The starting design was an 83-residue helical minibinder that lay against its target, a lipoprotein, mainly through helices 1 and 4.

Target sequence: MTRLSLSALAASCFATCVHAQSNDSGPLATPSGQLQFARVDRDFVAMLDKQTFDRFGANTLAHFDDTGNANDELSRTLVQTDSGPVLYDLRRRPPLVQRSGARITVKRVFWQRDEVVMQSSQGWFRLKGGVMTKLQSSRSIYH

Starting binder sequence: GLTEKDREILRLLSRFDDASFEQKLSIMLEVMRLAADFEGDAKRLVEESARVVEKSGGRYSPGKENYMEFFAVMMSDLVLERA

Backbone model:
Amino acid sequence: MTRLSLSALAASCFATCVHAQSNDSGPLATPSGQLQFARVDRDFVAMLDKQTFDRFGANTLAHFDDTGNANDELSRTLVQTDSGPVLYDLRRRPPLVQRSGARITVKRVFWQRDEVVMQSSQGWFRLKGGVMTKLQSSRSIYH
Amino acid sequence: GLTEKDREILRLLSRFDDASFEQKLSIMLEVMRLAADFEGDAKRLVEESARVVEKSGGRYSPGKENYMEFFAVMMSDLVLERA
Repeated sequence: MTRLSLSALAASCFATCVHAQSNDSGPLATPSGQLQFARVDRDFVAMLDKQTFDRFGANTLAHFDDTGNANDELSRTLVQTDSGPVLYDLRRRPPLVQRSGARITVKRVFWQRDEVVMQSSQGWFRLKGGVMTKLQSSRSIYH
Repeated sequence: GLTEKDREILRLLSRFDDASFEQKLSIMLEVMRLAADFEGDAKRLVEESARVVEKSGGRYSPGKENYMEFFAVMMSDLVLERA
């Protein structure tokens, strides 16, 4: 009874912690293959096993990775682009690519099971099921 | 509409930006107590937050303070969605 409960609680805490920005161009192991980024003029191309699946404008490469609990494979990543953050879900073949449509600069991410929460200078945002929502705060009510 | 408890939670969280780490921790603990009977996503947030607070005996770390900011925003949003 107690062995399973203790292990599950500890693992949950690790899965929800803050994740720092990475500038690693790969190769990075994912369930869908080796993720790589390469500079092409003013853009980057994102590739799985050397096959391009996305292209985006950015001055520098910056992404926030979700390695999950098992295997330390990269399961999701949030990429900063000139058009705002883009979510890659690498557990899918082909990869799921969700564009936020919001030109924010992400400072930190908080990975949740079915969403990603982003801290930015423009406020806090949630991307869930392809929908970007700006989160409300008590500050906007009790100023 | 907002319940009396909901308003108390929002009032506490509105003081977060001006609060020291220790004051943020005190606020977070009180909000968790007030939200103890909430369901759904709020219940999950309270349970996860309890584990974060328990870690390292309440010692300061940049990661813990960042999580407390996340808690404040998420709890505020969840309470406002209930209205």

On helix 4, F70, V73 and M74 covered a largely hydrophobic patch formed by target F110, Q112, V117, W124 and L135, and D77 paired with target R126. Helix 1 rested on target S138, R139 and Y142. Residues belong to the binder unless marked as the target's. All structures and binding changes came from a model's assessment of each interface, not from measurement.

The first mutant, R44→Y on helix 3, was predicted to bind more weakly than the starting design. Tyrosine packed against target R113, where arginine had placed a like charge. This apparent relief did not explain the loss, and the swap was set aside.

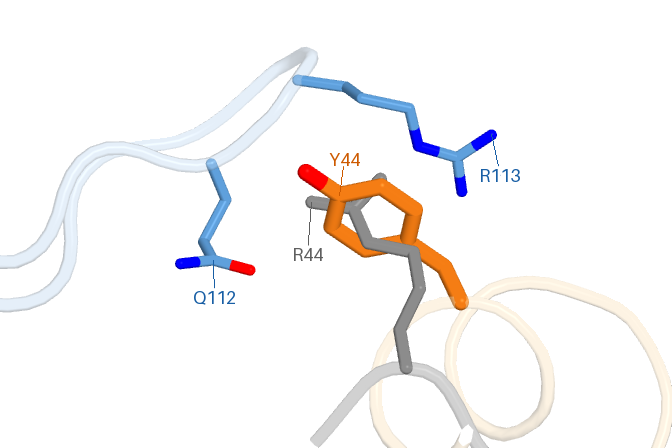
R44→Y near target Q112 and R113, with the old side chain gray, the new one orange and target residues blue. Dashes in these pictures mark polar contacts in a single prediction; the description keeps to bonds found in a majority of the models.

Combining Q23→E, E48→Q and K64→L gave much tighter predicted binding, and this mutant became the current lead. Positions 23 (helix 2) and 64 (helix 4) had no lasting target contact before or after, while position 48 (helix 3) still only grazed target Q112. N66 gained contact with target V18, but the contacts neither explained so large a gain nor singled out a swap.

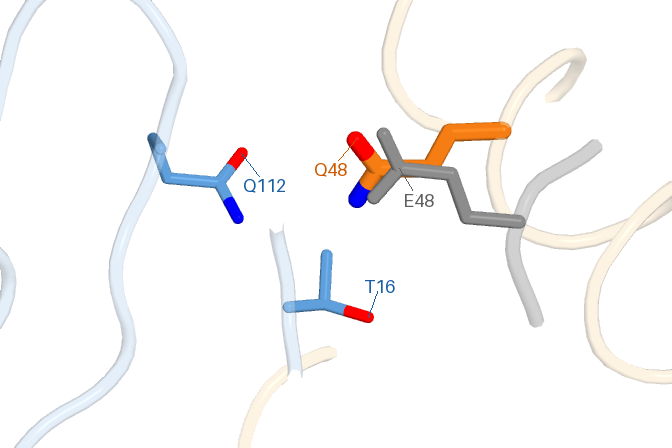
E48→Q with target T16 and Q112.

Adding R44→Y and M74→Y tightened predicted binding further, and both were kept. In a shifted pose, Y44 lay against target Q112 and R113. Y74 retained methionine's contact with target V117, reached target Q112 and hydrogen-bonded to target E115. D41 also paired with target K128, and Q48 bonded to the backbone of target W111. Since R44→Y alone had been unfavorable, Y74 seemed the likelier contributor, although the background had changed too.

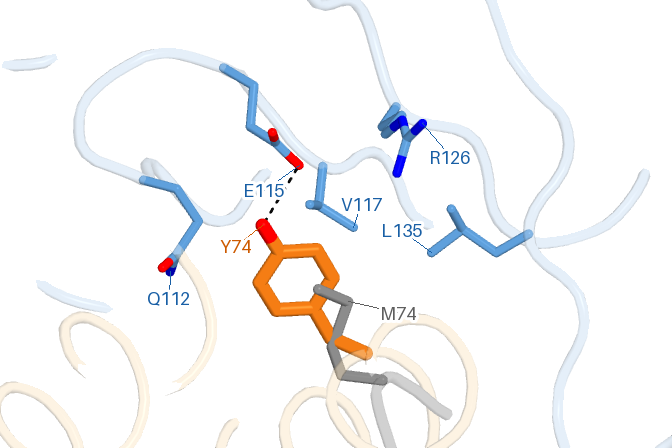
M74→Y among target Q112, E115, V117, R126 and L135.

A mutant carrying S14→T, Y74→R and D77→I was predicted to bind far more weakly than the current lead. T14 preserved helix 1's contact with target Y142. R74 formed a salt bridge with target E115, but gave up the ring's packing and approached the positive target R126. I77 still touched target L135 but lost the bonds to target R126 and Q136. Either helix 4 swap could have been costly.

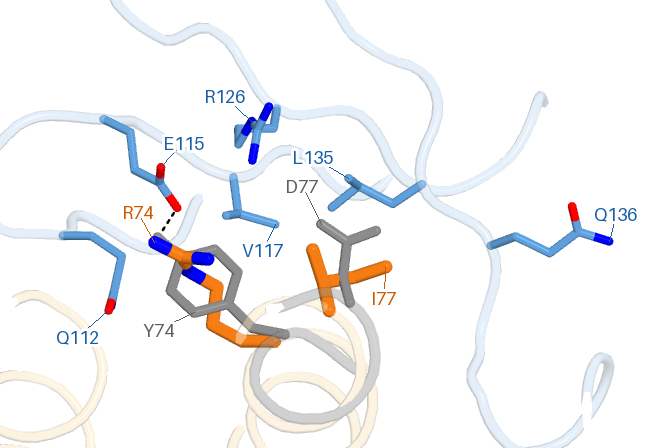
Y74→R and D77→I with target E115, V117, R126, L135 and Q136.

With D77→Y alone, the design was predicted to bind more tightly and became the current lead. Aspartate's salt bridge to target R126 and backbone bond to target Q136 gave way to a tyrosine that hydrogen-bonded to target R126 and packed against target R126, T133 and L135. The pose shifted, bringing Y74 onto target R126 and parting D17 from target R139. Broader packing that kept a polar link apparently outweighed the lost charge pairs.

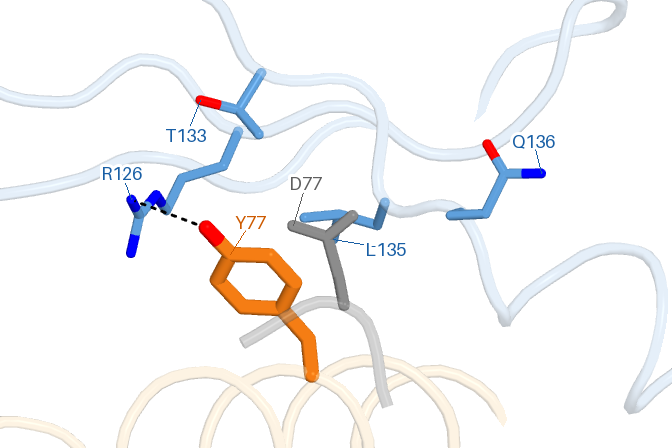
D77→Y with target R126, T133, L135 and Q136.

Together, D17→E, F70→L and E81→K sharply weakened predicted binding. E17 recovered the salt bridge to target R139, but the smaller L70 no longer reached target Q112. On helix 4, K81 replaced an attraction to target R126 with a positive charge near target R126 and K128. Reduced packing and repulsion were both plausible causes.

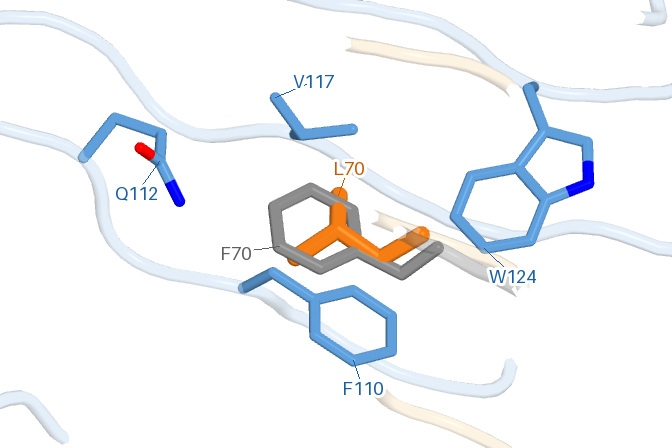
F70→L against target F110, Q112, V117 and W124.

The single swap L45→K on helix 3 also produced much weaker predicted binding. Either side chain merely brushed target Q112, but the binder shifted, gaining helix 1 contacts with target Y142 while losing the salt bridges from D41 to target R113 and from E81 to target R126. Leucine may therefore have supported the pose indirectly.

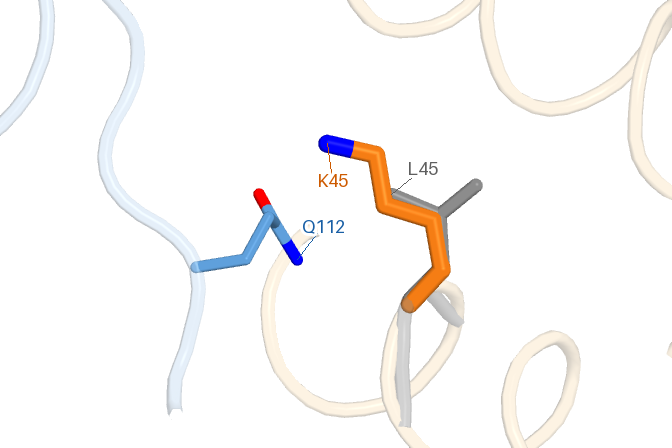
L45→K near target Q112, with the old binder overlaid on the new pose.

Predicted binding was essentially unchanged by D17→I with A72→V. Neither position had been in steady contact, and the new side chains only skimmed target R139 and S138, respectively, probably burying too little surface to matter. Neither swap was kept.

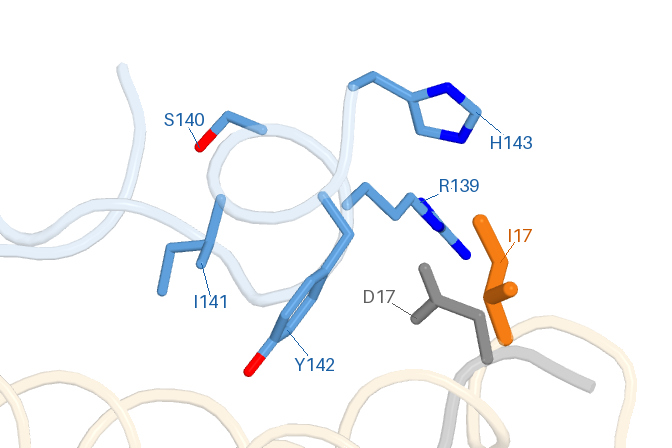
D17→I alongside target R139 through H143.

The helix 3 swaps A50→I, K55→F and S56→N yielded a mutant expected to bind much more weakly. Position 50 stayed clear of the target, position 55 moved from target C13 to target A8, and position 56 lost its faint contact with target C13. The altered pose also broke contacts made by D41, Y44 and Q48, suggesting that helix 3 had been unseated.

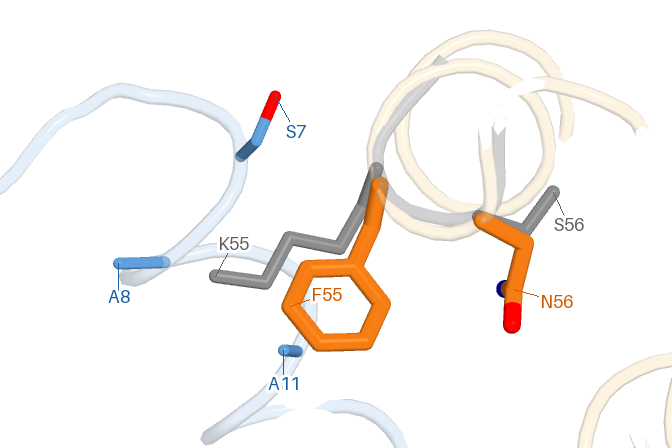
K55→F and S56→N near target S7, A8 and A11, with the old binder overlaid on the new pose.

Pairing Y44→W with F70→I weakened modelled binding greatly. Tryptophan kept tyrosine's partners, target Q112 and R113. In the shifted pose, I70 held target F110 and W124 but lost target Q112 and V117. A branched aliphatic side chain probably could not span this patch as the ring had, though W44 may have shared the cost.

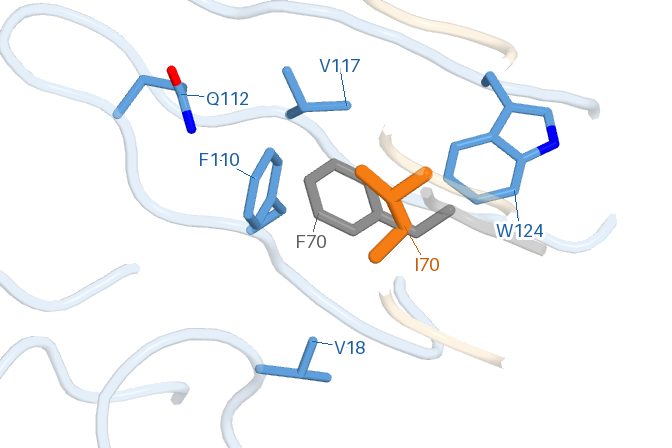
F70→I with target V18, F110, Q112, V117 and W124.

R51→M on helix 3 left predicted binding about the same and was not retained. Arginine's marginal contact with target N69 disappeared, and methionine found no steady partner. D17 regained its salt bridge with target R139 without evident net benefit.

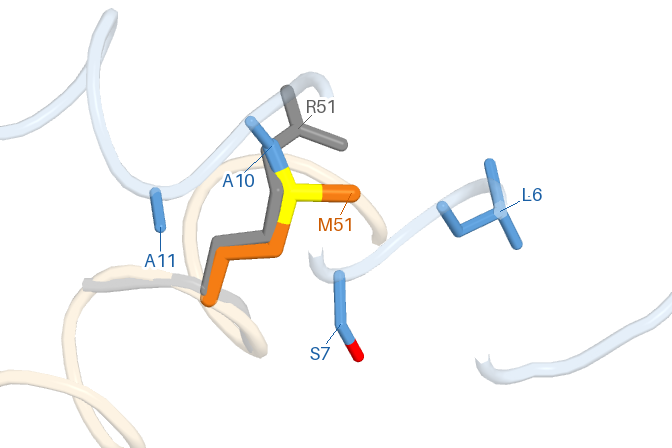
R51→M with target L6, S7, A10 and A11, the old binder overlaid on the new pose.

The mutant with D17→V and E69→H was predicted to bind about as tightly as the current lead, which stayed in place. Position 17 remained free of stable contact. On helix 4, E69 had lightly touched target Q119 and W124, and histidine grazed only the latter, so both positions appeared peripheral.

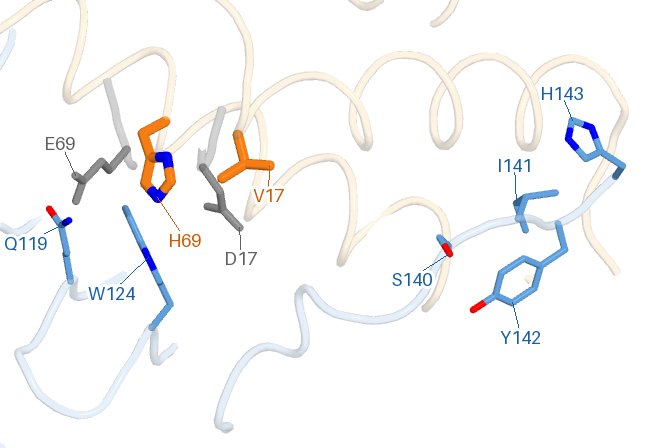
E69→H and D17→V with target Q119, W124 and S140 through H143.

Introducing L29→F and F70→E made predicted binding far weaker. The model could not place this mutant reliably, so its contacts could not be read. A carboxylate would be poorly suited to the patch around target F110, V117 and W124. L29 on helix 2 had been away from the interface, but enlarging it might have disturbed the binder's fold.

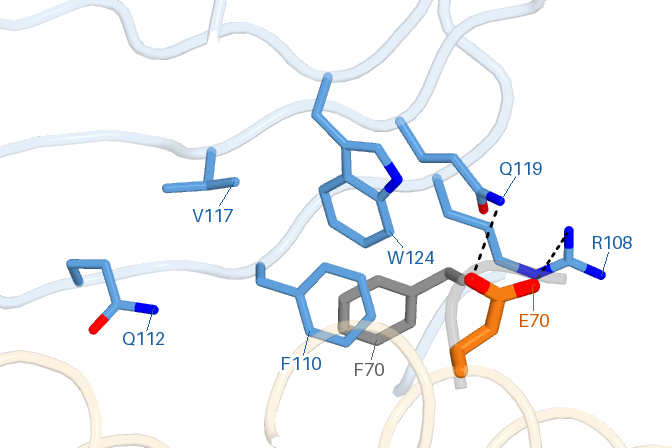
F70→E with target R108, F110, Q112, V117, Q119 and W124.

N66→D with Y74→R likewise caused a large fall in predicted binding. On helix 4, D66 kept its contact with target R108 and added a salt bridge to it. R74 again exchanged broad packing for a bridge to target E115, at the price of a like charge near target R126. The new charge pairs apparently could not replace the ring.

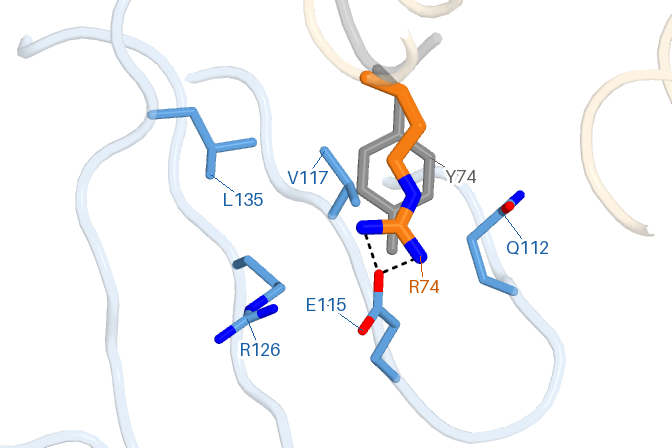
Y74→R among target Q112, E115, V117, R126 and L135.

When L45→I, R51→A and Y74→R were combined, the design was again predicted to bind much more weakly. Position 45 still grazed target Q112, and position 51 lost only a slight contact with target N69. R74 sat near the same opposing charges, and in the shifted pose Y77 lost its hold on target R126. Arginine at 74 was the common suspect across three mutants, though never tested alone.

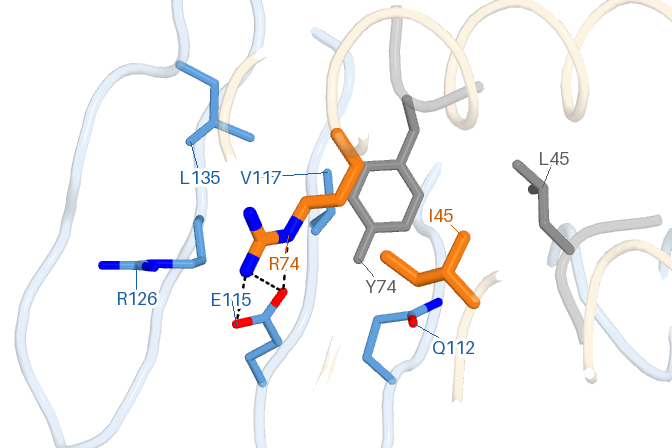
Y74→R and L45→I with target Q112, E115, V117, R126 and L135.

The swaps Y44→L, V52→R and N66→W led to weaker predicted binding. L44 kept target R113 but lost target Q112, R52 on helix 3 gave up valine's light contact with target F14, and W66 stayed against target R108. The pose moved and Y74, Y77 and E81 each lost a contact, so the cost could not be assigned to one swap.

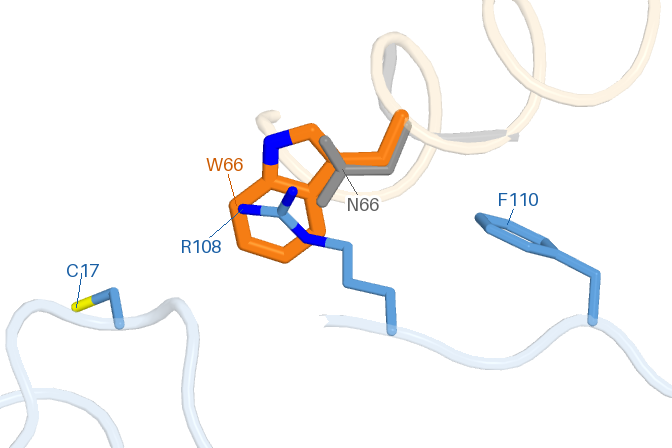
N66→W near target C17, R108 and F110, with the old binder overlaid on the new pose.

The best design overall was the fifth mutant, carrying Q23→E, R44→Y, E48→Q, K64→L, M74→Y and D77→Y. Its interface was modelled with confidence, and it was predicted to bind far more tightly than the starting design.

Final binder sequence: GLTEKDREILRLLSRFDDASFEEKLSIMLEVMRLAADFEGDAKYLVEQSARVVEKSGGRYSPGLENYMEFFAVYMSYLVLERA

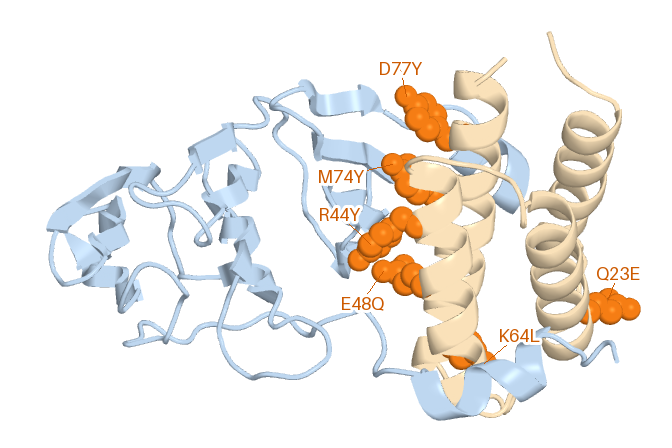
The final complex, with the target pale blue, the binder pale orange and side chains that differ from the start as orange spheres.

Against this target, the predictions favored an aromatic face on helix 4. F70 spanned target F110, Q112, V117 and W124, flanked by Y67 and V73. Tyrosines at 74 and 77 combined packing with hydrogen bonds to target E115 and R126, respectively. Acidic residues met the surrounding positive charges, D41 at target R113 and K128 and E81 at target R126. Y44 and Q48 on helix 3 gathered around target Q112, although neither was shown to help alone, and leucine was preferred to lysine at 45. Positions 17, 51, 69 and 72 tolerated some swaps without gain. On evidence from combined swaps, the predictions disfavored aliphatic or acidic residues at 70, and positive charge at 74 or 81 beside target R126.